Student: Which surface of the target does this nanobody cover?

Tutor: It covers a patch of helix, loop and strand on a Pseudomonas galactosyldiacylglycerol synthase, where aromatic and aliphatic side chains lie among acidic and other polar ones. The sequence may represent just one domain. All structures and binding effects here are computed predictions, with no experimental measurements behind them.

Student: The target sequence is: MNHSIMGVVPDEDFASFEEALPLSTQELMEIMGWEKLQDCVFDYLLTEEQVSEIEDATGQKMPPHLNLFLTSHE

The starting nanobody is: QVQLVESGGGLVQAGGSLRLSCAASGFTSSDRIMAWFRRAPGKEREFVAAIKLYDGSTFYTDSVKGRFTISRDHAKNTVSLQMNSLRPEDTAVYYCATWDYYRQEFYWGQGTRVTVSA

Modelled complex:
Amino acid sequence: MNHSIMGVVPDEDFASFEEALPLSTQELMEIMGWEKLQDCVFDYLLTEEQVSEIEDATGQKMPPHLNLFLTSHE
Amino acid sequence: QVQLVESGGGLVQAGGSLRLSCAASGFTSSDRIMAWFRRAPGKEREFVAAIKLYDGSTFYTDSVKGRFTISRDHAKNTVSLQMNSLRPEDTAVYYCATWDYYRQEFYWGQGTRVTVSA
């Protein structure tokens, strides 16, 4: 399972930012509060807290002022 | 408000096939994934398959991989589940669902019953 964060300017439909997340699905379960592994198949609008946790875990810095989504692909 | 109507359920012998359909209306921009879940008697509702509407990527639970295929028809706003090589353990009420990423909620159809006899 490959995880990515996508950034979209508010009121737009196209991603203006996309970055792979070097995190396991298990690590994301803890950040996202998922109860089941299959919850990773859906897309999630990230909260400010979740973004901060991802930045802390990966060392990445996410652009401000975008709607940030967690998405996953096999 | 999204509305989901399932069809195609019925009785079939083991080894047979069924095709379920889900007609959807009232989508918003945050309704980007459609899924099938099922609930067998005495069990919790479980994930079966999903399709991402924006790129067509699909996911399957392990027990149905190679037997079930989720697909969509853009023109009719429908999603289908082709179920082949059916087994008695596939007997369940099958629910179509959409995932709203903004509200982080499922919206559910009424369900369609599938019974697979030995």
């Amino acid at each position: 399972m490959n995880h990515s964060i996508m950034g979209v300017v508010p009121d737009e439909d196209f991603a203006s930012f996309e970055e792979a997340l070097p995190l396991s699905t298990q690590e994301l379960m803890e950040i996202m509060g998922w109860e089941k592994l299959q919850d990773c198949v859906f897309d999630y609008l990230l909260t400010e807290e979740q973004v901060s946790e991802i930045e802390d875990a990966t060392g990445q810095k996410m652009p401000p002022h975008l709607n940030l989504f967690l998405t996953s692909h096999e | 408000q999204v509305q989901l109507v399932e069809s195609g359920g019925g009785l079939v012998q083991a080894g047979g096939s069924l095709r379920l359909s889900c007609a959807a209306s009232g989508f918003t921009s945050s309704d980007r994934i459609m899924a099938w879940f099922r609930r067998a008697p005495g069990k919790e509702r479980e994930f079966v398959a999903a399709i991402k509407l924006y790129d067509g990527s699909t996911f399957y639970t392990d027990s149905v991989k190679g037997r079930f295929t989720i697909s969509r028809d853009h023109a009719k706003n429908t999603v289908s589940l082709q179920m082949n090589s059916l087994r008695p353990e596939d007997t369940a009420v099958y629910y179509c669902a959409t995932w709203d990423y903004y509200r982080q909620e499922f919206y559910w159809g009424q369900g369609t019953r599938v019974t697979v006899s030995a």

Numbering runs sequentially along each chain, without an antibody scheme. What happens in the first round, with F59K in the binder's CDR2?

Tutor: The modelled interface deteriorates, so the starting design remains the current lead. F59 rests against the target's M1, V41, H73 and E74. The lysine variant cannot be placed reliably, so lost aromatic packing is only a plausible explanation.

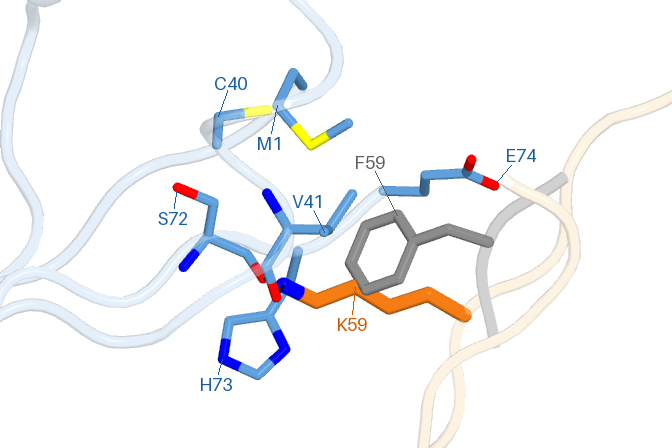
F59K is shown with the old side chain in gray, the new one in orange, and target residues including M1, V41, H73 and E74 in blue. Dashes in these pictures mark polar contacts in a single prediction; the description keeps to bonds found in a majority of the models.

Student: How does Q104L in CDR3 fare?

Tutor: It is predicted to improve binding and joins the current lead. Glutamine hydrogen-bonds to the backbone of target L45, whereas leucine packs against target Y44. Binder Y101 also gains a backbone-to-backbone hydrogen bond with L45, so the design seems to add hydrophobic contact while still giving that backbone a partner.

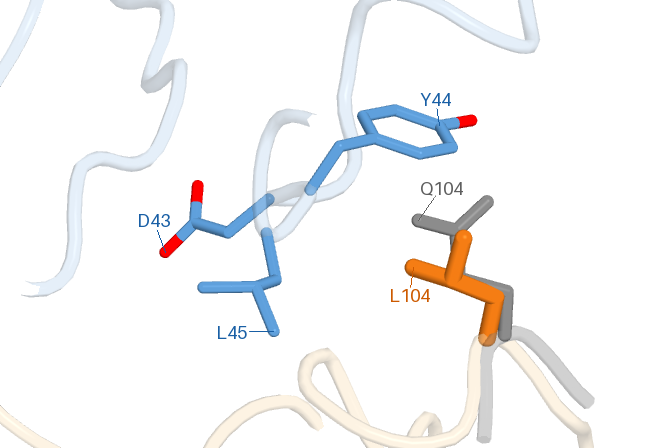
Q104L is shown beside target D43, Y44 and L45.

Student: And W99I, in the same loop?

Tutor: The modelled interface deteriorates sharply, and tryptophan stays. W99 lies against target F42 and Y44 and hydrogen-bonds to the backbone of D43. Isoleucine, smaller and without a side-chain donor, keeps no stable contact. Binder Y101 also loses its bond to target L45, and a new salt bridge from binder R32 to target D43 apparently cannot compensate.

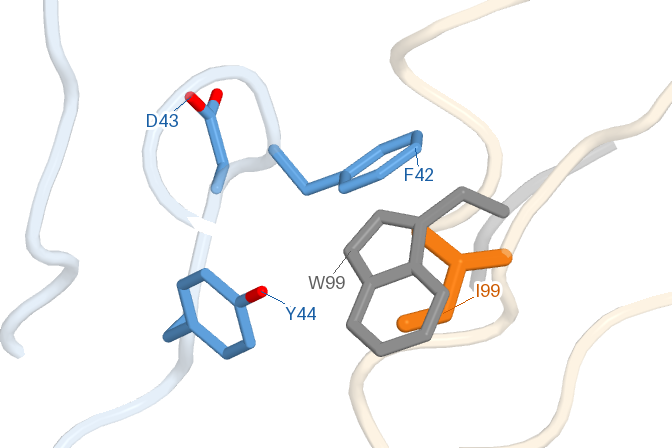
W99I appears with target F42, D43 and Y44.

Student: What does the replacement D55L do in CDR2?

Tutor: It is predicted to impair binding and is dropped. Aspartate hydrogen-bonds to target H73, which a leucine side chain cannot do, and leucine finds no lasting contact instead. The binder's neighbouring Y54 also loses its hydrogen bonds to target D43 and T71, suggesting that the disturbance spreads along the loop.

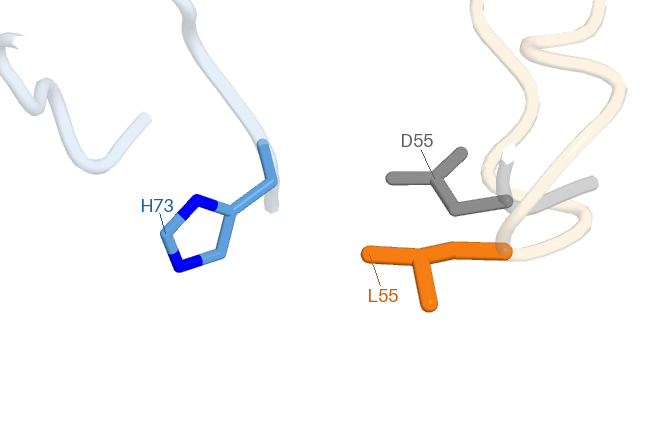
D55L is drawn next to target H73.

Student: Back in CDR3, what comes of L104F?

Tutor: The modelled interface deteriorates, so the current lead keeps leucine. Phenylalanine settles against target L45 instead of Y44, while binder Y101 loses both its packing on target D43 and its backbone bond to L45. The larger ring is hydrophobic too, but its shape probably shifts the loop.

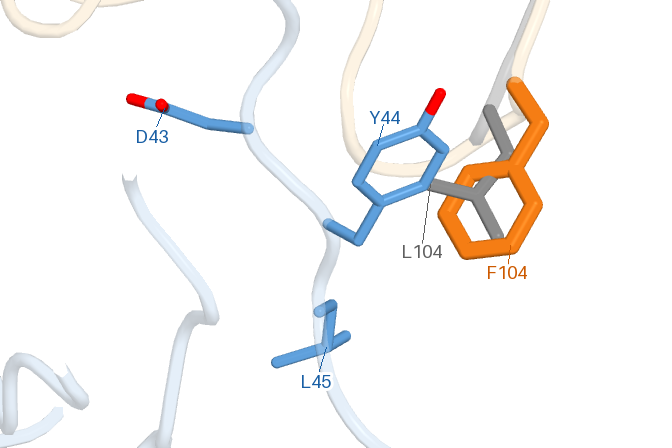
L104F is shown with target D43, Y44 and L45.

Student: What about I33T in CDR1?

Tutor: This replacement is predicted to improve binding and is carried forward. Isoleucine touches target F42 and D43, while threonine touches only F42. No new contact explains the gain. One possibility is that a smaller, more polar side chain is easier to accommodate beside the charged D43.

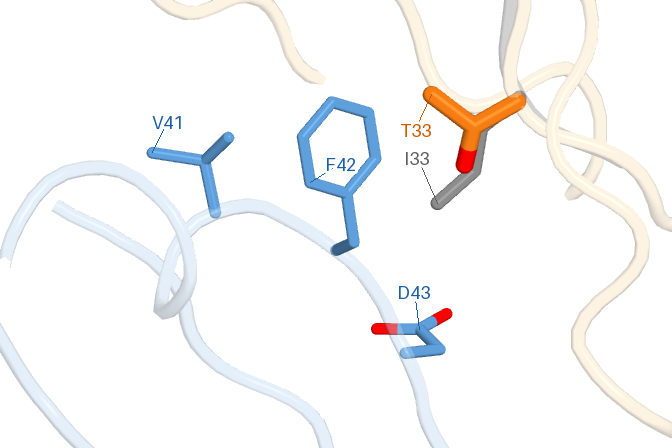
I33T appears alongside target V41, F42 and D43.

Student: How does the round with D55F turn out?

Tutor: The modelled interface deteriorates greatly, and aspartate is retained. The hydrogen bond to target H73 disappears, and the ring finds no steady partner. Binder A35 also loses contact with target F42, and binder K52 stops packing against target D43. Together with the leucine result, this suggests that the position needs polar bonding more than hydrophobic bulk.

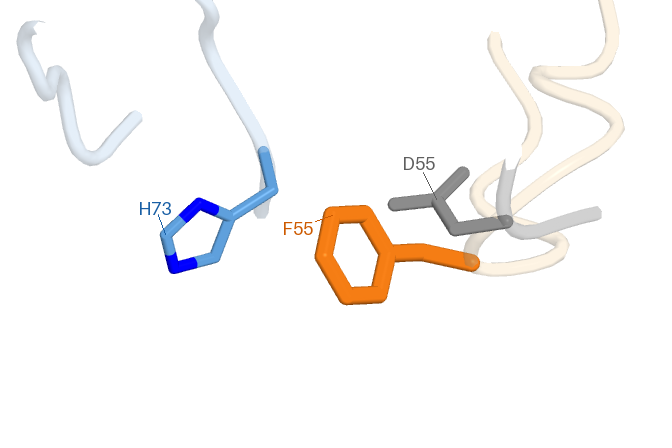
D55F is shown near target H73.

Student: What follows from W99K?

Tutor: It is predicted to impair binding severely, leaving the current lead unchanged. Lysine still touches target F42 but lacks tryptophan's contact with Y44 and its bond to the D43 backbone. Binder T33, A50 and K52 gain contacts with target V41, while binder F47 and K52 lose packing on F42 and D43, respectively. Both replacements here point to the value of tryptophan's broad ring and hydrogen-bond donor.

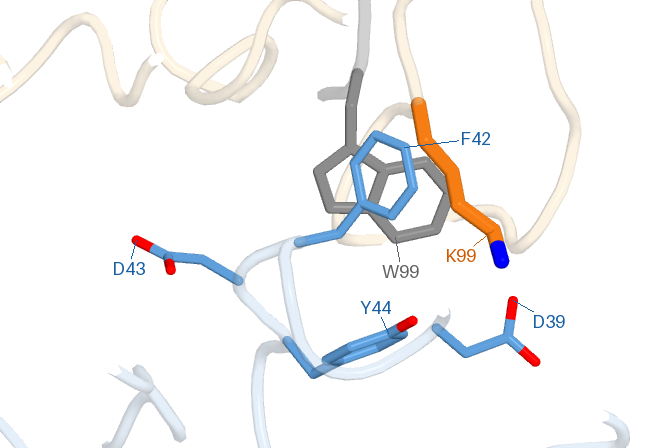
W99K is drawn with target D39, F42, D43 and Y44.

Student: And if the replacement is L104A?

Tutor: The modelled interface deteriorates, so leucine stays. Alanine gives up the contact with target Y44, presumably because it is too short, and the backbone bond between binder Y101 and target L45 goes too. Of the side chains compared here, only leucine packs against Y44 and comes with that bond.

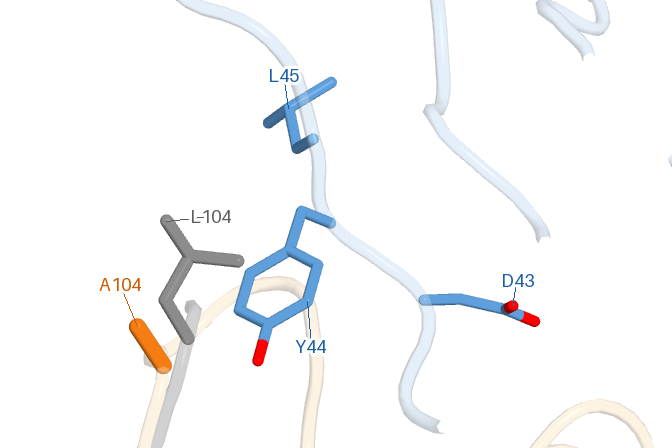
L104A appears beside target D43, Y44 and L45.

Student: What is the effect of A35V in CDR1?

Tutor: Predicted binding is essentially unchanged, and the current lead keeps alanine. Either side chain touches target F42, but with valine present, the binder's framework residue F37 no longer does. The added bulk may simply trade one contact for another around the same ring.

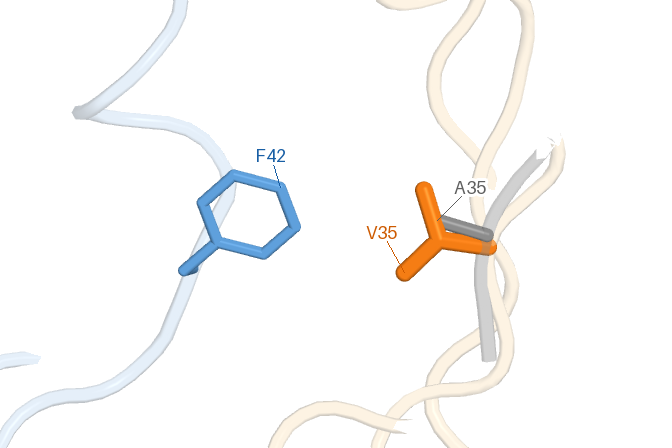
A35V is shown with target F42.

Student: How about A50F in CDR2?

Tutor: The modelled interface deteriorates markedly, and the replacement is discarded. Alanine only grazes target F42. There is no dependable structure for the phenylalanine variant, so contacts cannot settle the cause, although a large ring may not fit the available space.

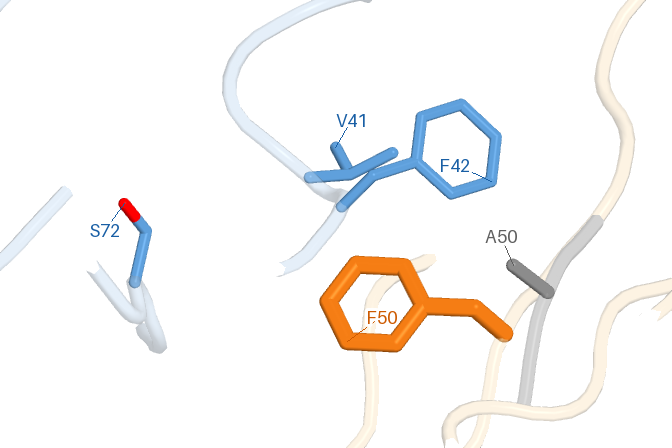
A50F is drawn alongside target V41, F42 and S72.

Student: Returning to CDR1, what does T33D do?

Tutor: It is predicted to impair binding strongly, so threonine remains. Aspartate keeps the contact with target F42 and adds a hydrogen bond to the backbone of target D43, but it brings a negative charge close to that acidic residue. Repulsion probably outweighs the new bond. Binder Y101 also loses its contacts with target D43 and L45, and binder Y102 comes away from target F69.

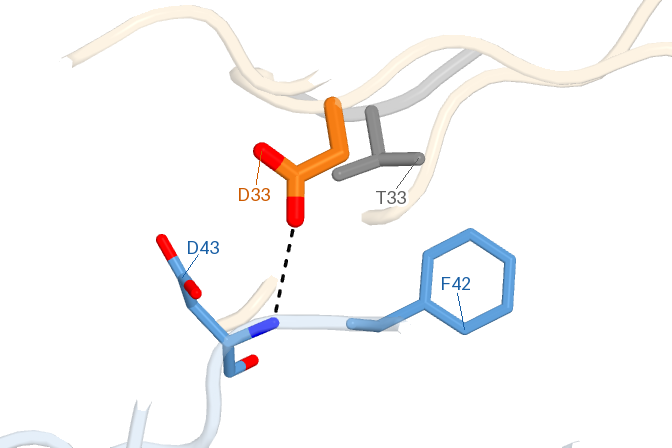
T33D appears with target F42 and D43.

Student: What happens with Y102V in CDR3?

Tutor: The modelled interface deteriorates, and tyrosine is kept. Y102 lies against target F69, whereas valine contacts target L45. Binder Y101 picks up packing against target Y44 and L45, but these additions seem to be worth less than the aromatic pairing with F69.

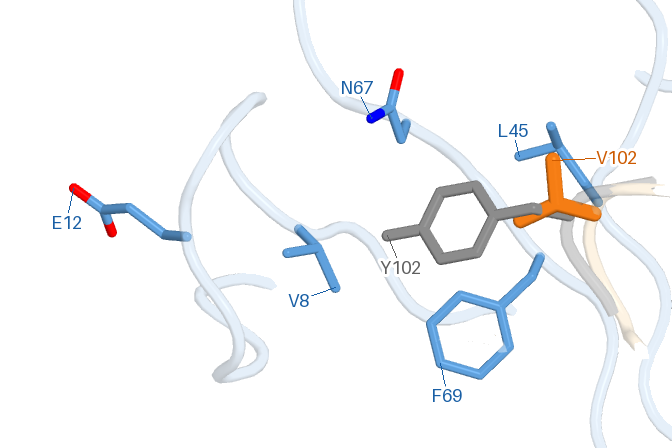
Y102V is shown with target V8, E12, L45, N67 and F69.

Student: And Y101M, next door?

Tutor: The modelled interface improves, and methionine enters the current lead. Like tyrosine, it packs against target D43 and F69 and makes the backbone bond to target L45. The unchanged contacts do not explain the gain, though a flexible side chain might fit that surface more comfortably.

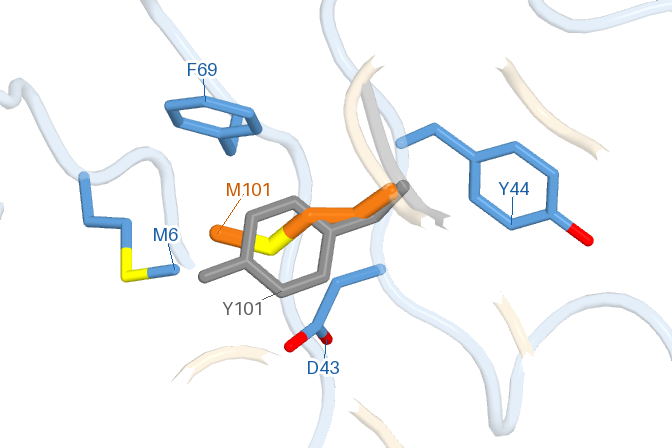
Y101M is drawn beside target M6, D43, Y44 and F69.

Student: How does F106W, further along CDR3, compare?

Tutor: It is predicted to impair binding, so phenylalanine stays. Both rings contact target F42, but with tryptophan, binder A35 and F37 lose their own contacts with it. The larger ring probably crowds a space that several side chains share.

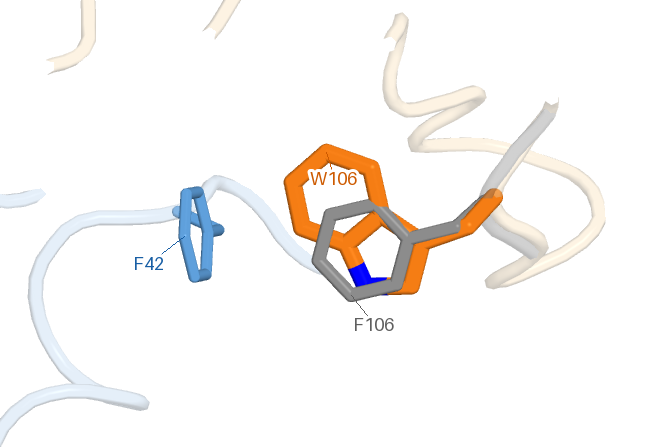
F106W appears next to target F42.

Student: What does the round with T33K give?

Tutor: The modelled interface deteriorates substantially, and threonine is retained. Lysine keeps the contact with target F42, packs against target V41, bonds to its backbone and forms a salt bridge with target D43. However, binder K52 loses its packing on D43, and binder Y54 and D55 lose their hydrogen bonds to target T71 and H73. The long side chain seems to gain its contacts at the expense of CDR2.

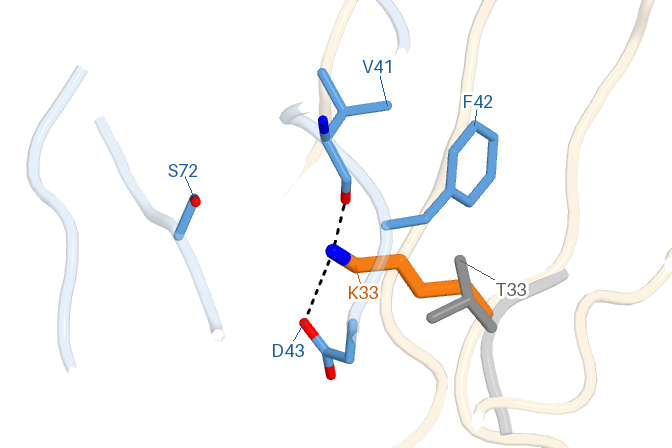
T33K is shown with target V41, F42, D43 and S72.

Student: Which design comes out best overall?

Tutor: The one carrying I33T, Y101M and Q104L. It is predicted to bind far better than the starting nanobody, and its interface is modelled with confidence.

Its sequence is: QVQLVESGGGLVQAGGSLRLSCAASGFTSSDRTMAWFRRAPGKEREFVAAIKLYDGSTFYTDSVKGRFTISRDHAKNTVSLQMNSLRPEDTAVYYCATWDMYRLEFYWGQGTRVTVSA

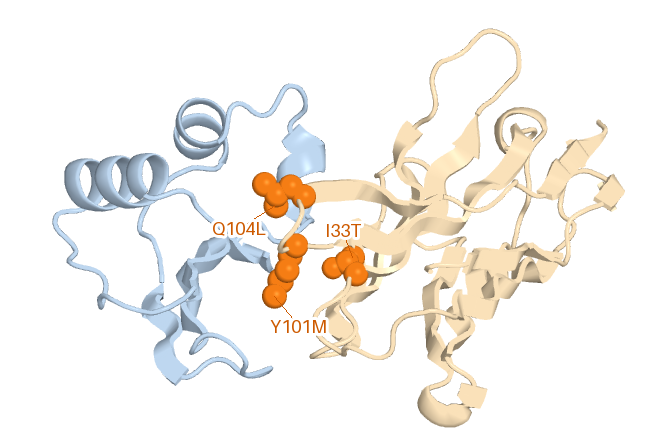
The whole final complex shows the target in pale blue and the binder in pale orange, with side chains that differ from the start as orange spheres.

Student: So what does this target want from a binder?

Tutor: The predictions favor a closely fitted, largely hydrophobic cradle for target F42, formed by binder T33, A35, F37, F47, W99 and F106. Tryptophan is preferred at 99, where it also reaches target Y44 and the D43 backbone. Position 33 does best with small, uncharged threonine, and position 50 with alanine.

Elsewhere in CDR3, they favor methionine at 101 and tyrosine at 102 against target F69, leucine at 104 against target Y44, and an intact backbone bond from 101 to target L45. In CDR2, they favor aspartate at 55 for target H73 and an aromatic ring at 59. The final model also has salt bridges from binder K52 and K65 to target D43 and E74, and a hydrogen bond from binder Y54 to target T71, although no replacement tests those positions.

The predictions argue against either charge at 33, hydrophobic replacements at 55, smaller side chains at 99, and larger rings at 50, 104 or 106. On this modelled surface, a new contact has to be weighed against those its neighbours lose.